# Tuning a nanobody against a cyclophilin TM1367-like protein

The starting nanobody laid its CDR3 loop along a strand of the target, a cyclophilin TM1367-like domain-containing protein, pairing backbone with backbone. CDR1, CDR2 and part of the framework covered the neighbouring surface.

Target: MKIRIKFPIGSIEGELNDSDTAKAIYESLPIKARANTWGKEIYFGIPVFKDEENAEAIVNLGDIGYWPPGHALCLFFGPTPVSKGNEIRPASPVNIVGKFNVDLNLLEKVTDGMDITIEKA

Starting design: EVQLLESGGGEVQPGGSLRLSCAASGFTGEYDWESWYRQAPGKQREWVSTITRDGKTYYAESVKGRFTISRDNAKNTLYLQMSSLRAEDTAVYYCAKFVALRESGTIEVIDYWGQGTLVTVKP

A model of the two together, with the target as the first chain:
């Protein structure tokens, strides 16, 4: 399921997988919210309320996660404050819901409170 | 305009307890979810706890079993009961409240934030 992730400073393309969590997210699109940063992670609240679905404690570069405790969509593009070495570790396990094209120049310029839109592509 | 005001912060000894409050004004409906965040000196703001409209609660692993989130909808107030406090809990604690509004096929998530209340756990 193709998606576009938009910021005032640019956009990136992604794809949601066929998990139940990913389908619930896709059906809620488009969503507007404000971004939060946490190390090399961008996250924002979404109105999707799902429990863990094969949640992973360690994720990969370019993973899109859904974080049940925070009801958040997460974009992982590097280590977080709780990562060891070069691992990418969320605050707690996340459902992997897709992948996005990592554009470090764009993503590293994202700040807390920046507008973010996620839409069907 | 929605305004959020946190209170209840202060200094406490290790193992002590505090209750934080977040009073809201300017919005008479229900929020879709409400959260506490905290920011320690020199660190990024991090999530602590959430309560949803239907009363389901979530906690960061670092505070599970020690902190309890609750709310009083009649008073439009969110609470965080903190116990067994540790030095690493020292931070400014922020209240955040979220509303998802449906508008011509788009969901806009609107976030409201308080100015924070300082909690200091003495060494």
């Amino acid at each position: 399921m193709k998606i576009r992730i938009k910021f005032p400073i640019g956009s990136i393309e992604g794809e949601l997988n066929d998990s139940d969590t990913a389908k619930a997210i896709y059906e809620s699109l488009p969503i507007k919210a404000r971004a939060n940063t946490w190390g090399k992670e961008i996250y924002f609240g979404i109105p999707v309320f799902k429990d863990e679905e094969n949640a992973e404690a360690i994720v990969n570069l370019g993973d899109i996660g859904y974080w049940p405790p925070g009801h958040a969509l997460c974009l992982f593009f590097g280590p977080t404050p709780v990562s060891k070495g070069n691992e990418i570790r969320p605050a707690s396990p996340v459902n992997i819901v897709g992948k996005f094209n990592v554009d470090l120049n764009l993503l590293e310029k994202v700040t807390d409170g920046m507008d973010i839109t996620i839409e069907k592509a | 305009e929605v305004q959020l005001l946190e209170s209840g912060g202060g200094e406490v000894q290790p193992g002590g307890s505090l209750r934080l409050s977040c009073a809201a004004s300017g919005f008479t409906g229900e929020y879709d979810w409400e959260s506490w965040y905290r920011q320690a000196p020199g660190k990024q703001r991090e999530w602590v706890s959430t309560i949803t409209r239907d009363g389901k609660t979530y906690y960061a692993e670092s505070v599970k079993g020690r902190f309890t989130i609750s709310r009083d909808n009649a008073k439009n107030t969110l609470y965080l009961q903190m116990s067994s406090l540790r030095a690493e809990d020292t931070a400014v604690y922020y209240c955040a409240k979220f509303v998802a509004l449906r508008e011509s096929g788009t969901i806009e998530v609107i976030d409201y934030w308080g100015q924070g209340t300082l909690v200091t756990v003495k060494p």

Numbering runs sequentially along each chain, not by an antibody scheme. Swapped residues are the binder's, and the partners they touch are the target's. Every structure and effect here was computed, not measured.

## A100G + V109E + D111S

In CDR3, Ala100 touched the target's Pro47, Val109 paired with Lys32's backbone, and Asp111 formed a salt bridge with Arg34. This variant was predicted to be a far worse binder than the starting design, which remained the incumbent. No reliable pose emerged, perhaps because glutamate brought charge into largely nonpolar surroundings.

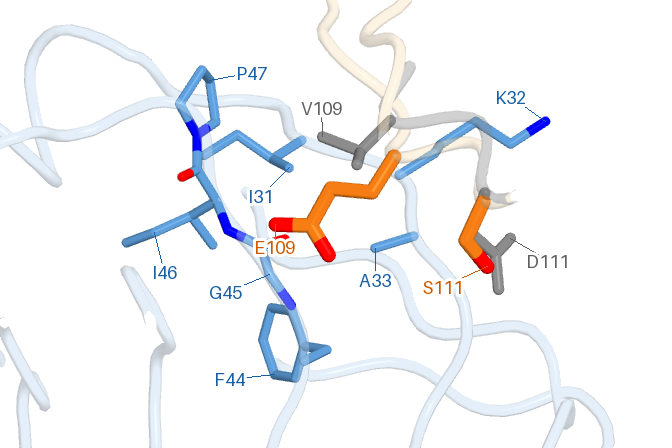
V109E and D111S overlaid on the earlier pose near target Lys32 and Pro47, with old side chains gray, new ones orange and target residues blue. Dashes in these pictures mark polar contacts in a single prediction; the text counts only contacts that most of the models share.

## T52R + T106W

Thr52 in CDR2 rested against Phe49 and His71, and Thr106 in CDR3 against Pro30. Predicted binding was up, making this the incumbent. Arginine kept the same partners, while tryptophan also reached Ile31, Lys32 and Thr117. The wider coverage may have helped, though neither swap was tested alone.

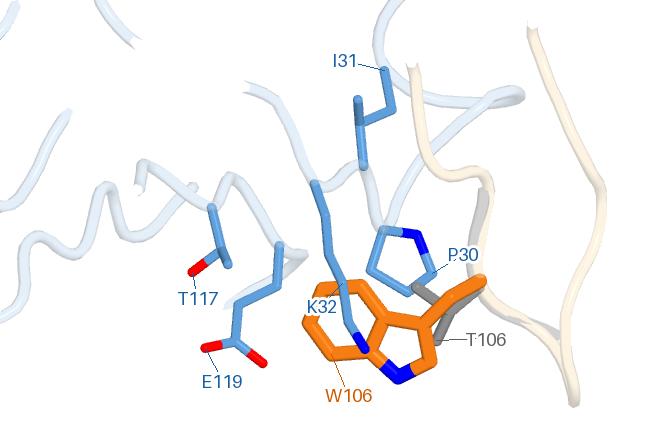
T106W beside target Pro30, Ile31, Lys32 and Thr117.

## R52L + W106Q + V109D

This design replaced both newcomers and Val109, which now lay against Gly45. Modelled binding fell sharply. The binder had no dependable placement, again suggesting that an acid suits position 109 poorly.

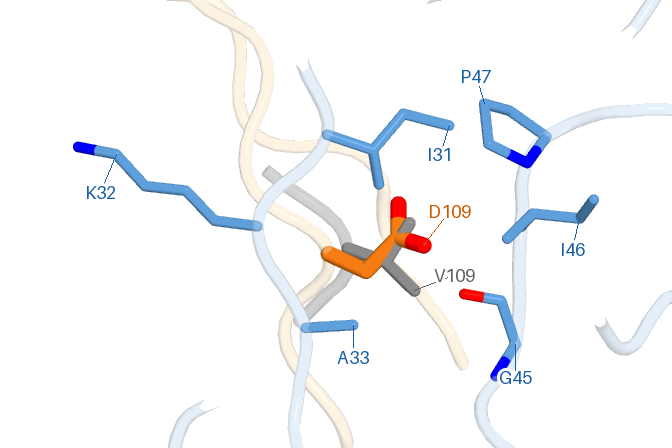
V109D overlaid on the earlier pose near target Lys32 and Gly45.

## T50W + G105V

Thr50 in CDR2 hydrogen-bonded to Pro69's backbone, and Gly105 in CDR3 grazed Pro30. The variant was predicted to be a far worse binder than the incumbent. Tryptophan covered Pro69, Gly70 and His71 without that bond, and valine gained nothing. Position 50 may have little room for bulk.

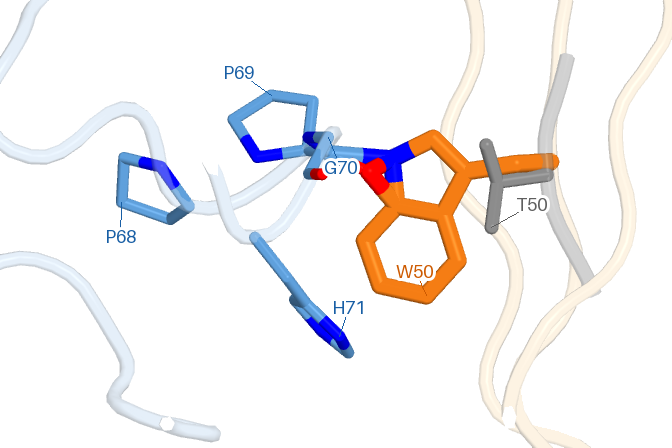
T50W beside target Pro69, Gly70 and His71.

## W33Y + D111E

Trp33 in CDR1 touched Gly45, Phe49 and His71, while Asp111 now only brushed Arg34. Computed binding was down against the incumbent. Tyrosine hydrogen-bonded to Gly70's backbone and glutamate to Asn36, but new polar bonds may not repay the cost of shedding water.

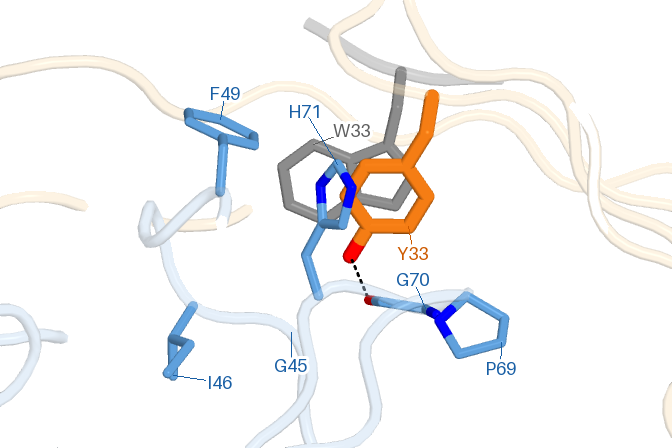
W33Y among target Phe49, Gly70 and His71.

## G105L + D111N

Gly105 and Asp111 made only glancing contact with Pro30 and Arg34, respectively. Predicted binding went down. Their replacements were no more engaged, but the binder's Ala100 lost Pro47, so CDR3 may have shifted.

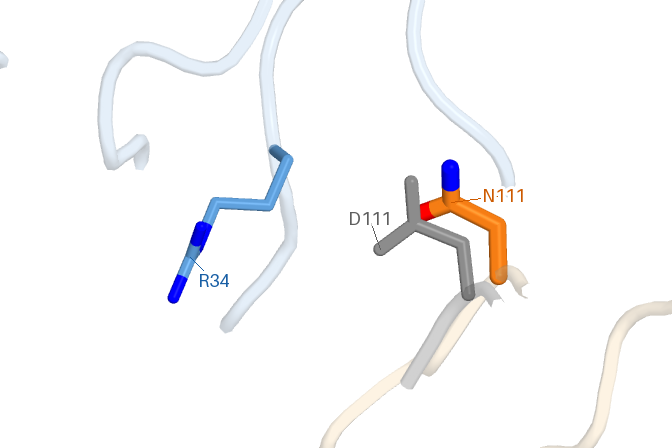
D111N beside target Arg34.

## Y58R + V109T + D111N

Tyr58 in CDR2 leaned on Pro69 and His71, Val109 met Gly45, and Asp111 skimmed Arg34. The variant was modelled as a worse binder than the incumbent. Arginine gained a salt bridge to Asp51 and threonine a hydrogen bond to Gly45, so the new contacts do not explain the decline.

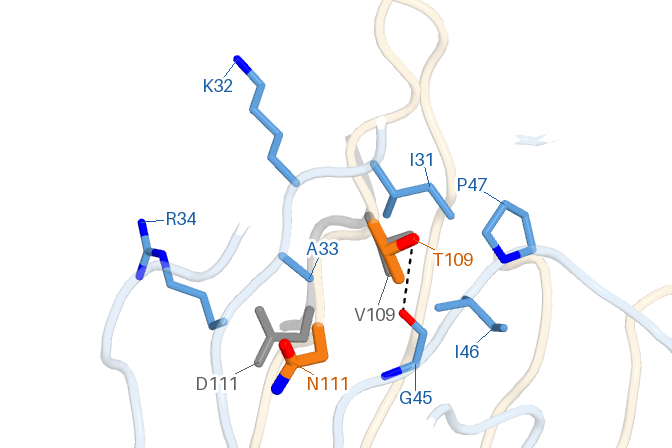
V109T and D111N near target Arg34 and Gly45.

## W33Y + Y58L + V109I

Trp33 and Tyr58 both touched the target's His71, and Val109 sat against Gly45. Predicted binding was far below the incumbent's. Isoleucine added Ala33, Ile46 and Pro47, but Tyr33 left Gly45 and Phe49, and Leu58 kept only Pro69. The binder's Ala100 and Ile107 also lost contacts, possibly crowded by the larger residue at 109.

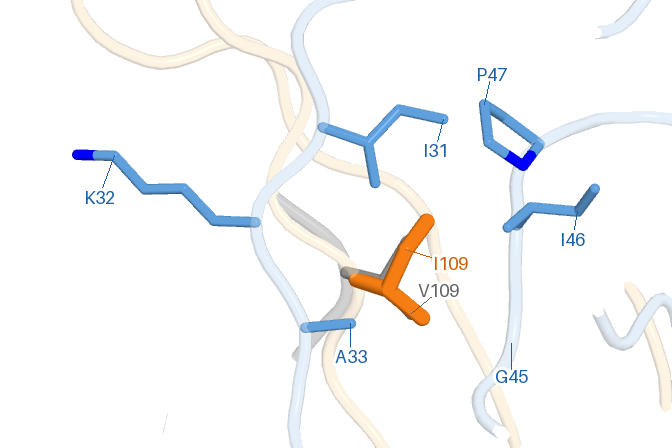
V109I against target Ala33, Ile46 and Pro47.

## W33Q + V109W

Trp33 covered Gly45, Phe49 and His71, sharing Gly45 with the binder's Val109. Modelled binding stayed about level, and the incumbent was retained. Trp109 took over that patch, while Gln33 hydrogen-bonded to His71. One tryptophan plausibly stood in for the other.

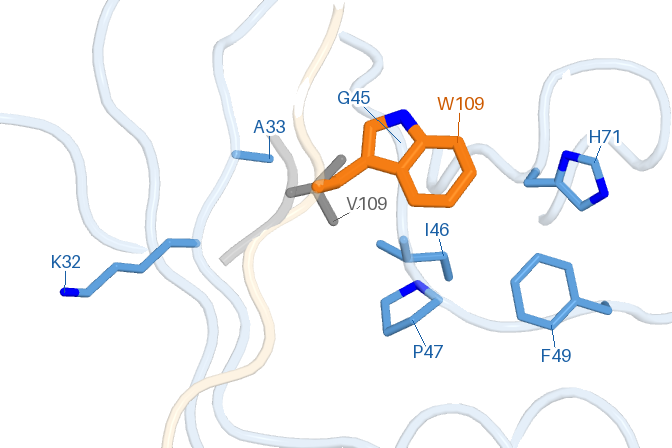
V109W across target Gly45, Pro47, Phe49 and His71.

## Y58V + V109Y

Tyr58 had Pro69 and His71 as partners, and Val109 had Lys32 and Gly45. The variant was expected to be a much worse binder than the incumbent. Val58 kept only Pro69, while Tyr109 added Ala33 and Ile46. A ring at 109 may fit badly while the binder retains Trp33.

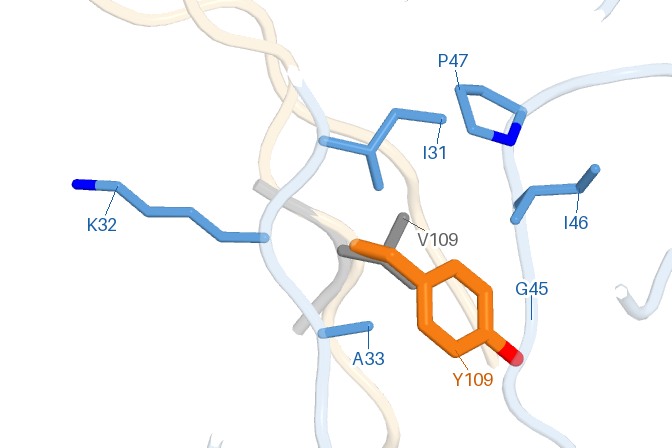
V109Y near target Ala33, Gly45 and Ile46.

## T50Y + A100M + W106Y

Thr50 bonded to Pro69, Ala100 touched Pro47, and Trp106 spanned Pro30 to Lys32 plus Thr117. Computed binding was down against the incumbent. Methionine reached Phe49, but Tyr50 lacked the hydrogen bond and Tyr106 missed Ile31 and Thr117. Bulk at 50 was again a suspect.

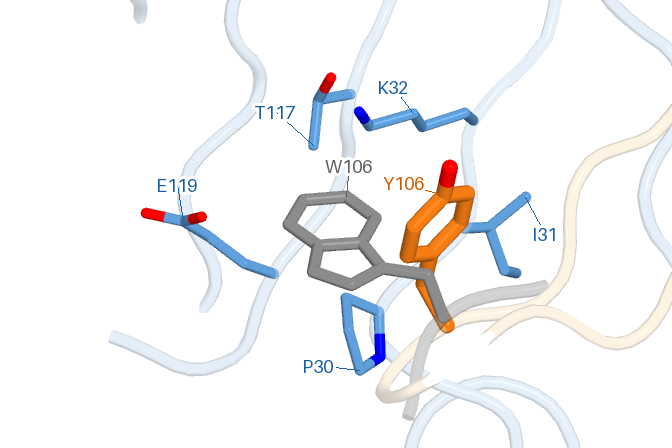
W106Y beside target Pro30 and Lys32.

## Y58L + I107L

Tyr58 touched Pro69 and His71, while Ile107 in CDR3 met Ser28 and Pro47 and paired with the backbones of Pro30 and Lys32. Predicted binding hardly moved, and the incumbent stayed. Leu107 preserved the pairing and traded Ser28 for Ile31. Leu58 held Pro69, suggesting that a ring there was not essential.

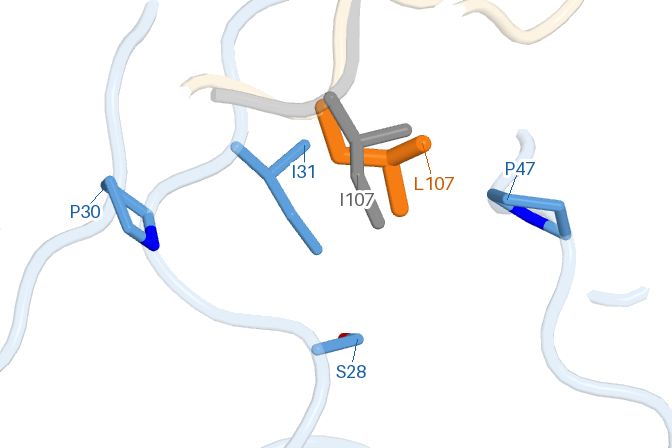
I107L among target Ser28, Pro30, Ile31 and Pro47.

## T50M + W106Y

Thr50 supplied the bond to Pro69, and Trp106 lay across Pro30, Ile31, Lys32 and Thr117. The variant was predicted to be a worse binder than the incumbent. Methionine touched Pro69 and His71 without hydrogen bonding, and tyrosine again covered less. Even a flexible side chain may be too large at 50.

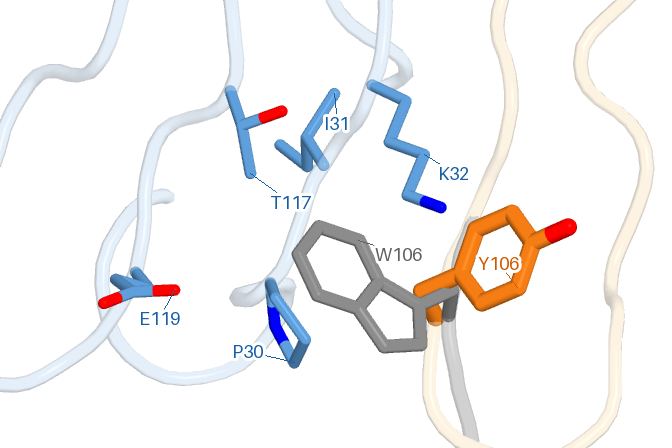
W106Y near target Pro30, Ile31, Lys32 and Thr117.

## F98R + R102S + W106I

In CDR3, Phe98 and Arg102 had no lasting partners, whereas Trp106 covered the patch around Ile31. Modelled binding was up, and this became the incumbent. Arg98 hydrogen-bonded to Gly70's backbone, and the binder's Arg52 gained a salt bridge to Asp51. Ser102 stayed free and Ile106 kept only Lys32, so the polar gains may have outweighed the lost packing.

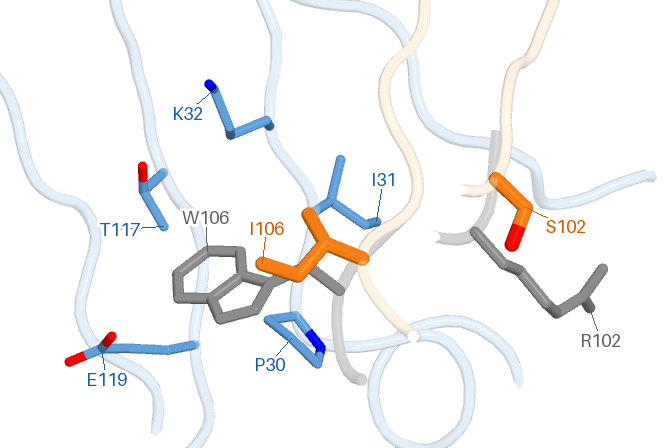
W106I and R102S with target Pro30, Lys32 and Thr117.

## Y58I + R98S

Tyr58 now hydrogen-bonded to Glu52 and touched Pro68 and Pro69, while Arg98 held Gly70. Predicted binding went down. Isoleucine kept only Pro69 and serine made no stable contact, so the missing hydrogen bonds were a likely cause.

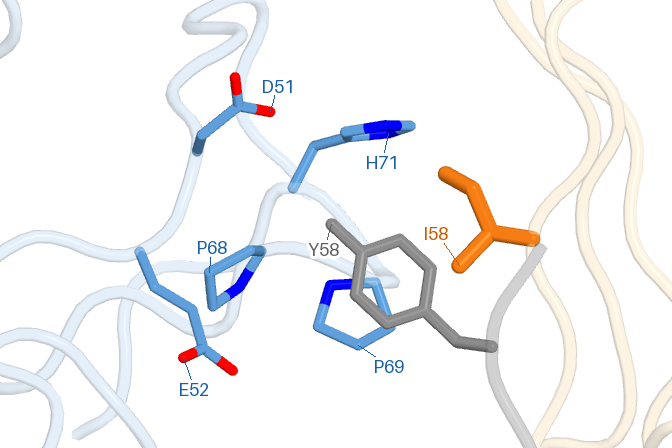
Y58I beside target Glu52, Pro68 and Pro69.

## W33S + G105S

Trp33 had by now left Gly45 and Phe49 for Gly70, and Gly105 still grazed Pro30. The variant was predicted to be a better binder and became the incumbent. Both serines touched the target only lightly, but the binder's Ala100 regained Pro47, and Ile106 reached Pro30 and Ile31. Removing the ring may have let CDR3 settle closer.

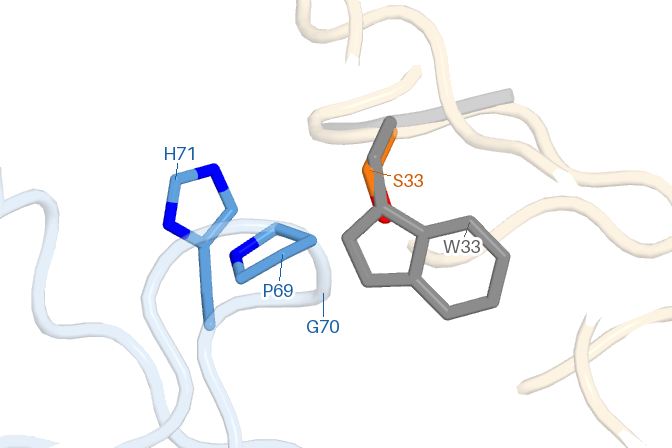
W33S near target Pro69, Gly70 and His71.

## E30S + S33W + T57I

Glu30 in CDR1 and Thr57 in CDR2 had no persistent contacts, and Ser33 skimmed Pro69 to His71. Computed binding was down against the incumbent. The restored tryptophan bonded to Gly70, and the binder's Ala100 lost Pro47 again. Ser30 and Ile57 remained unengaged, leaving tryptophan a plausible but unproven cause.

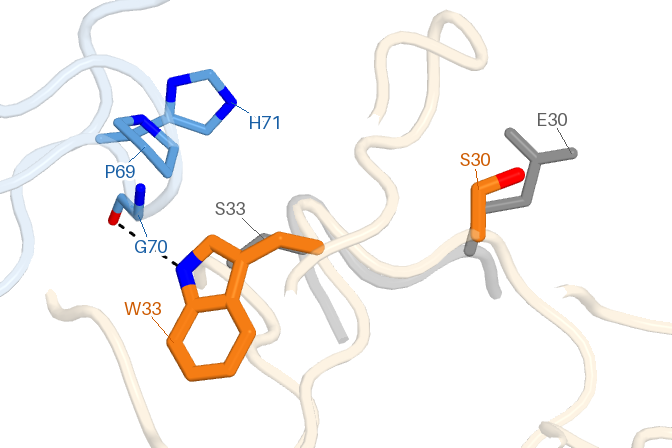
S33W and E30S with target Pro69, Gly70 and His71.

## The final design

The best design carried W33S + T52R + F98R + R102S + G105S + T106I. It was predicted to bind far better than the start, with a confidently modelled interface.

Final design: EVQLLESGGGEVQPGGSLRLSCAASGFTGEYDSESWYRQAPGKQREWVSTIRRDGKTYYAESVKGRFTISRDNAKNTLYLQMSSLRAEDTAVYYCAKRVALSESSIIEVIDYWGQGTLVTVKP

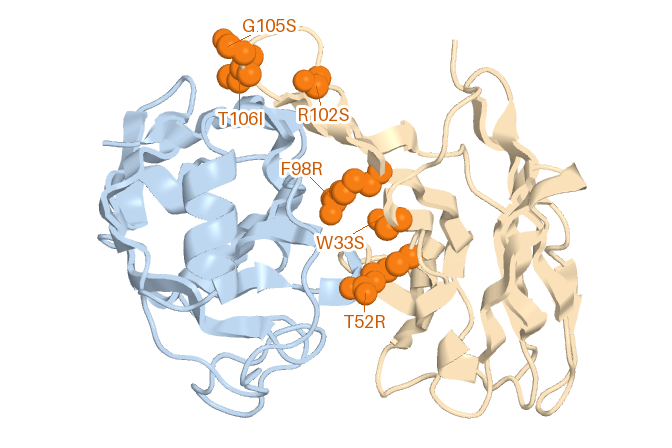
The final complex, with the target pale blue, the binder pale orange and side chains changed from the start as orange spheres.

## What this target wants

The predictions favor a CDR3 whose positions 107 and 109 pair with the backbone of target Lys32. Aliphatic side chains at binder positions 100, 106, 107 and 109 cover the surface around target Pro30 and Pro47, and the binder's Glu108 forms a salt bridge with Arg34. In the framework, Gln44 bonds to the backbones of Thr37 and Gly39, while Trp47 rests on Trp67 and Pro69.

Around the target's short helix at Pro69, the predictions favor long hydrogen-bond donors: Arg52 for Asp51 and nearby backbone, Tyr58 for Glu52, and Arg98 for Gly70. Alongside these, they prefer a small Thr50 and, with Arg98 present, Ser33.

Swaps always came in groups, so single-position lessons remain inferences. The predictions argue against acids at 109, bulk at 50, branched hydrophobic residues at 105, and large rings at both 33 and 109.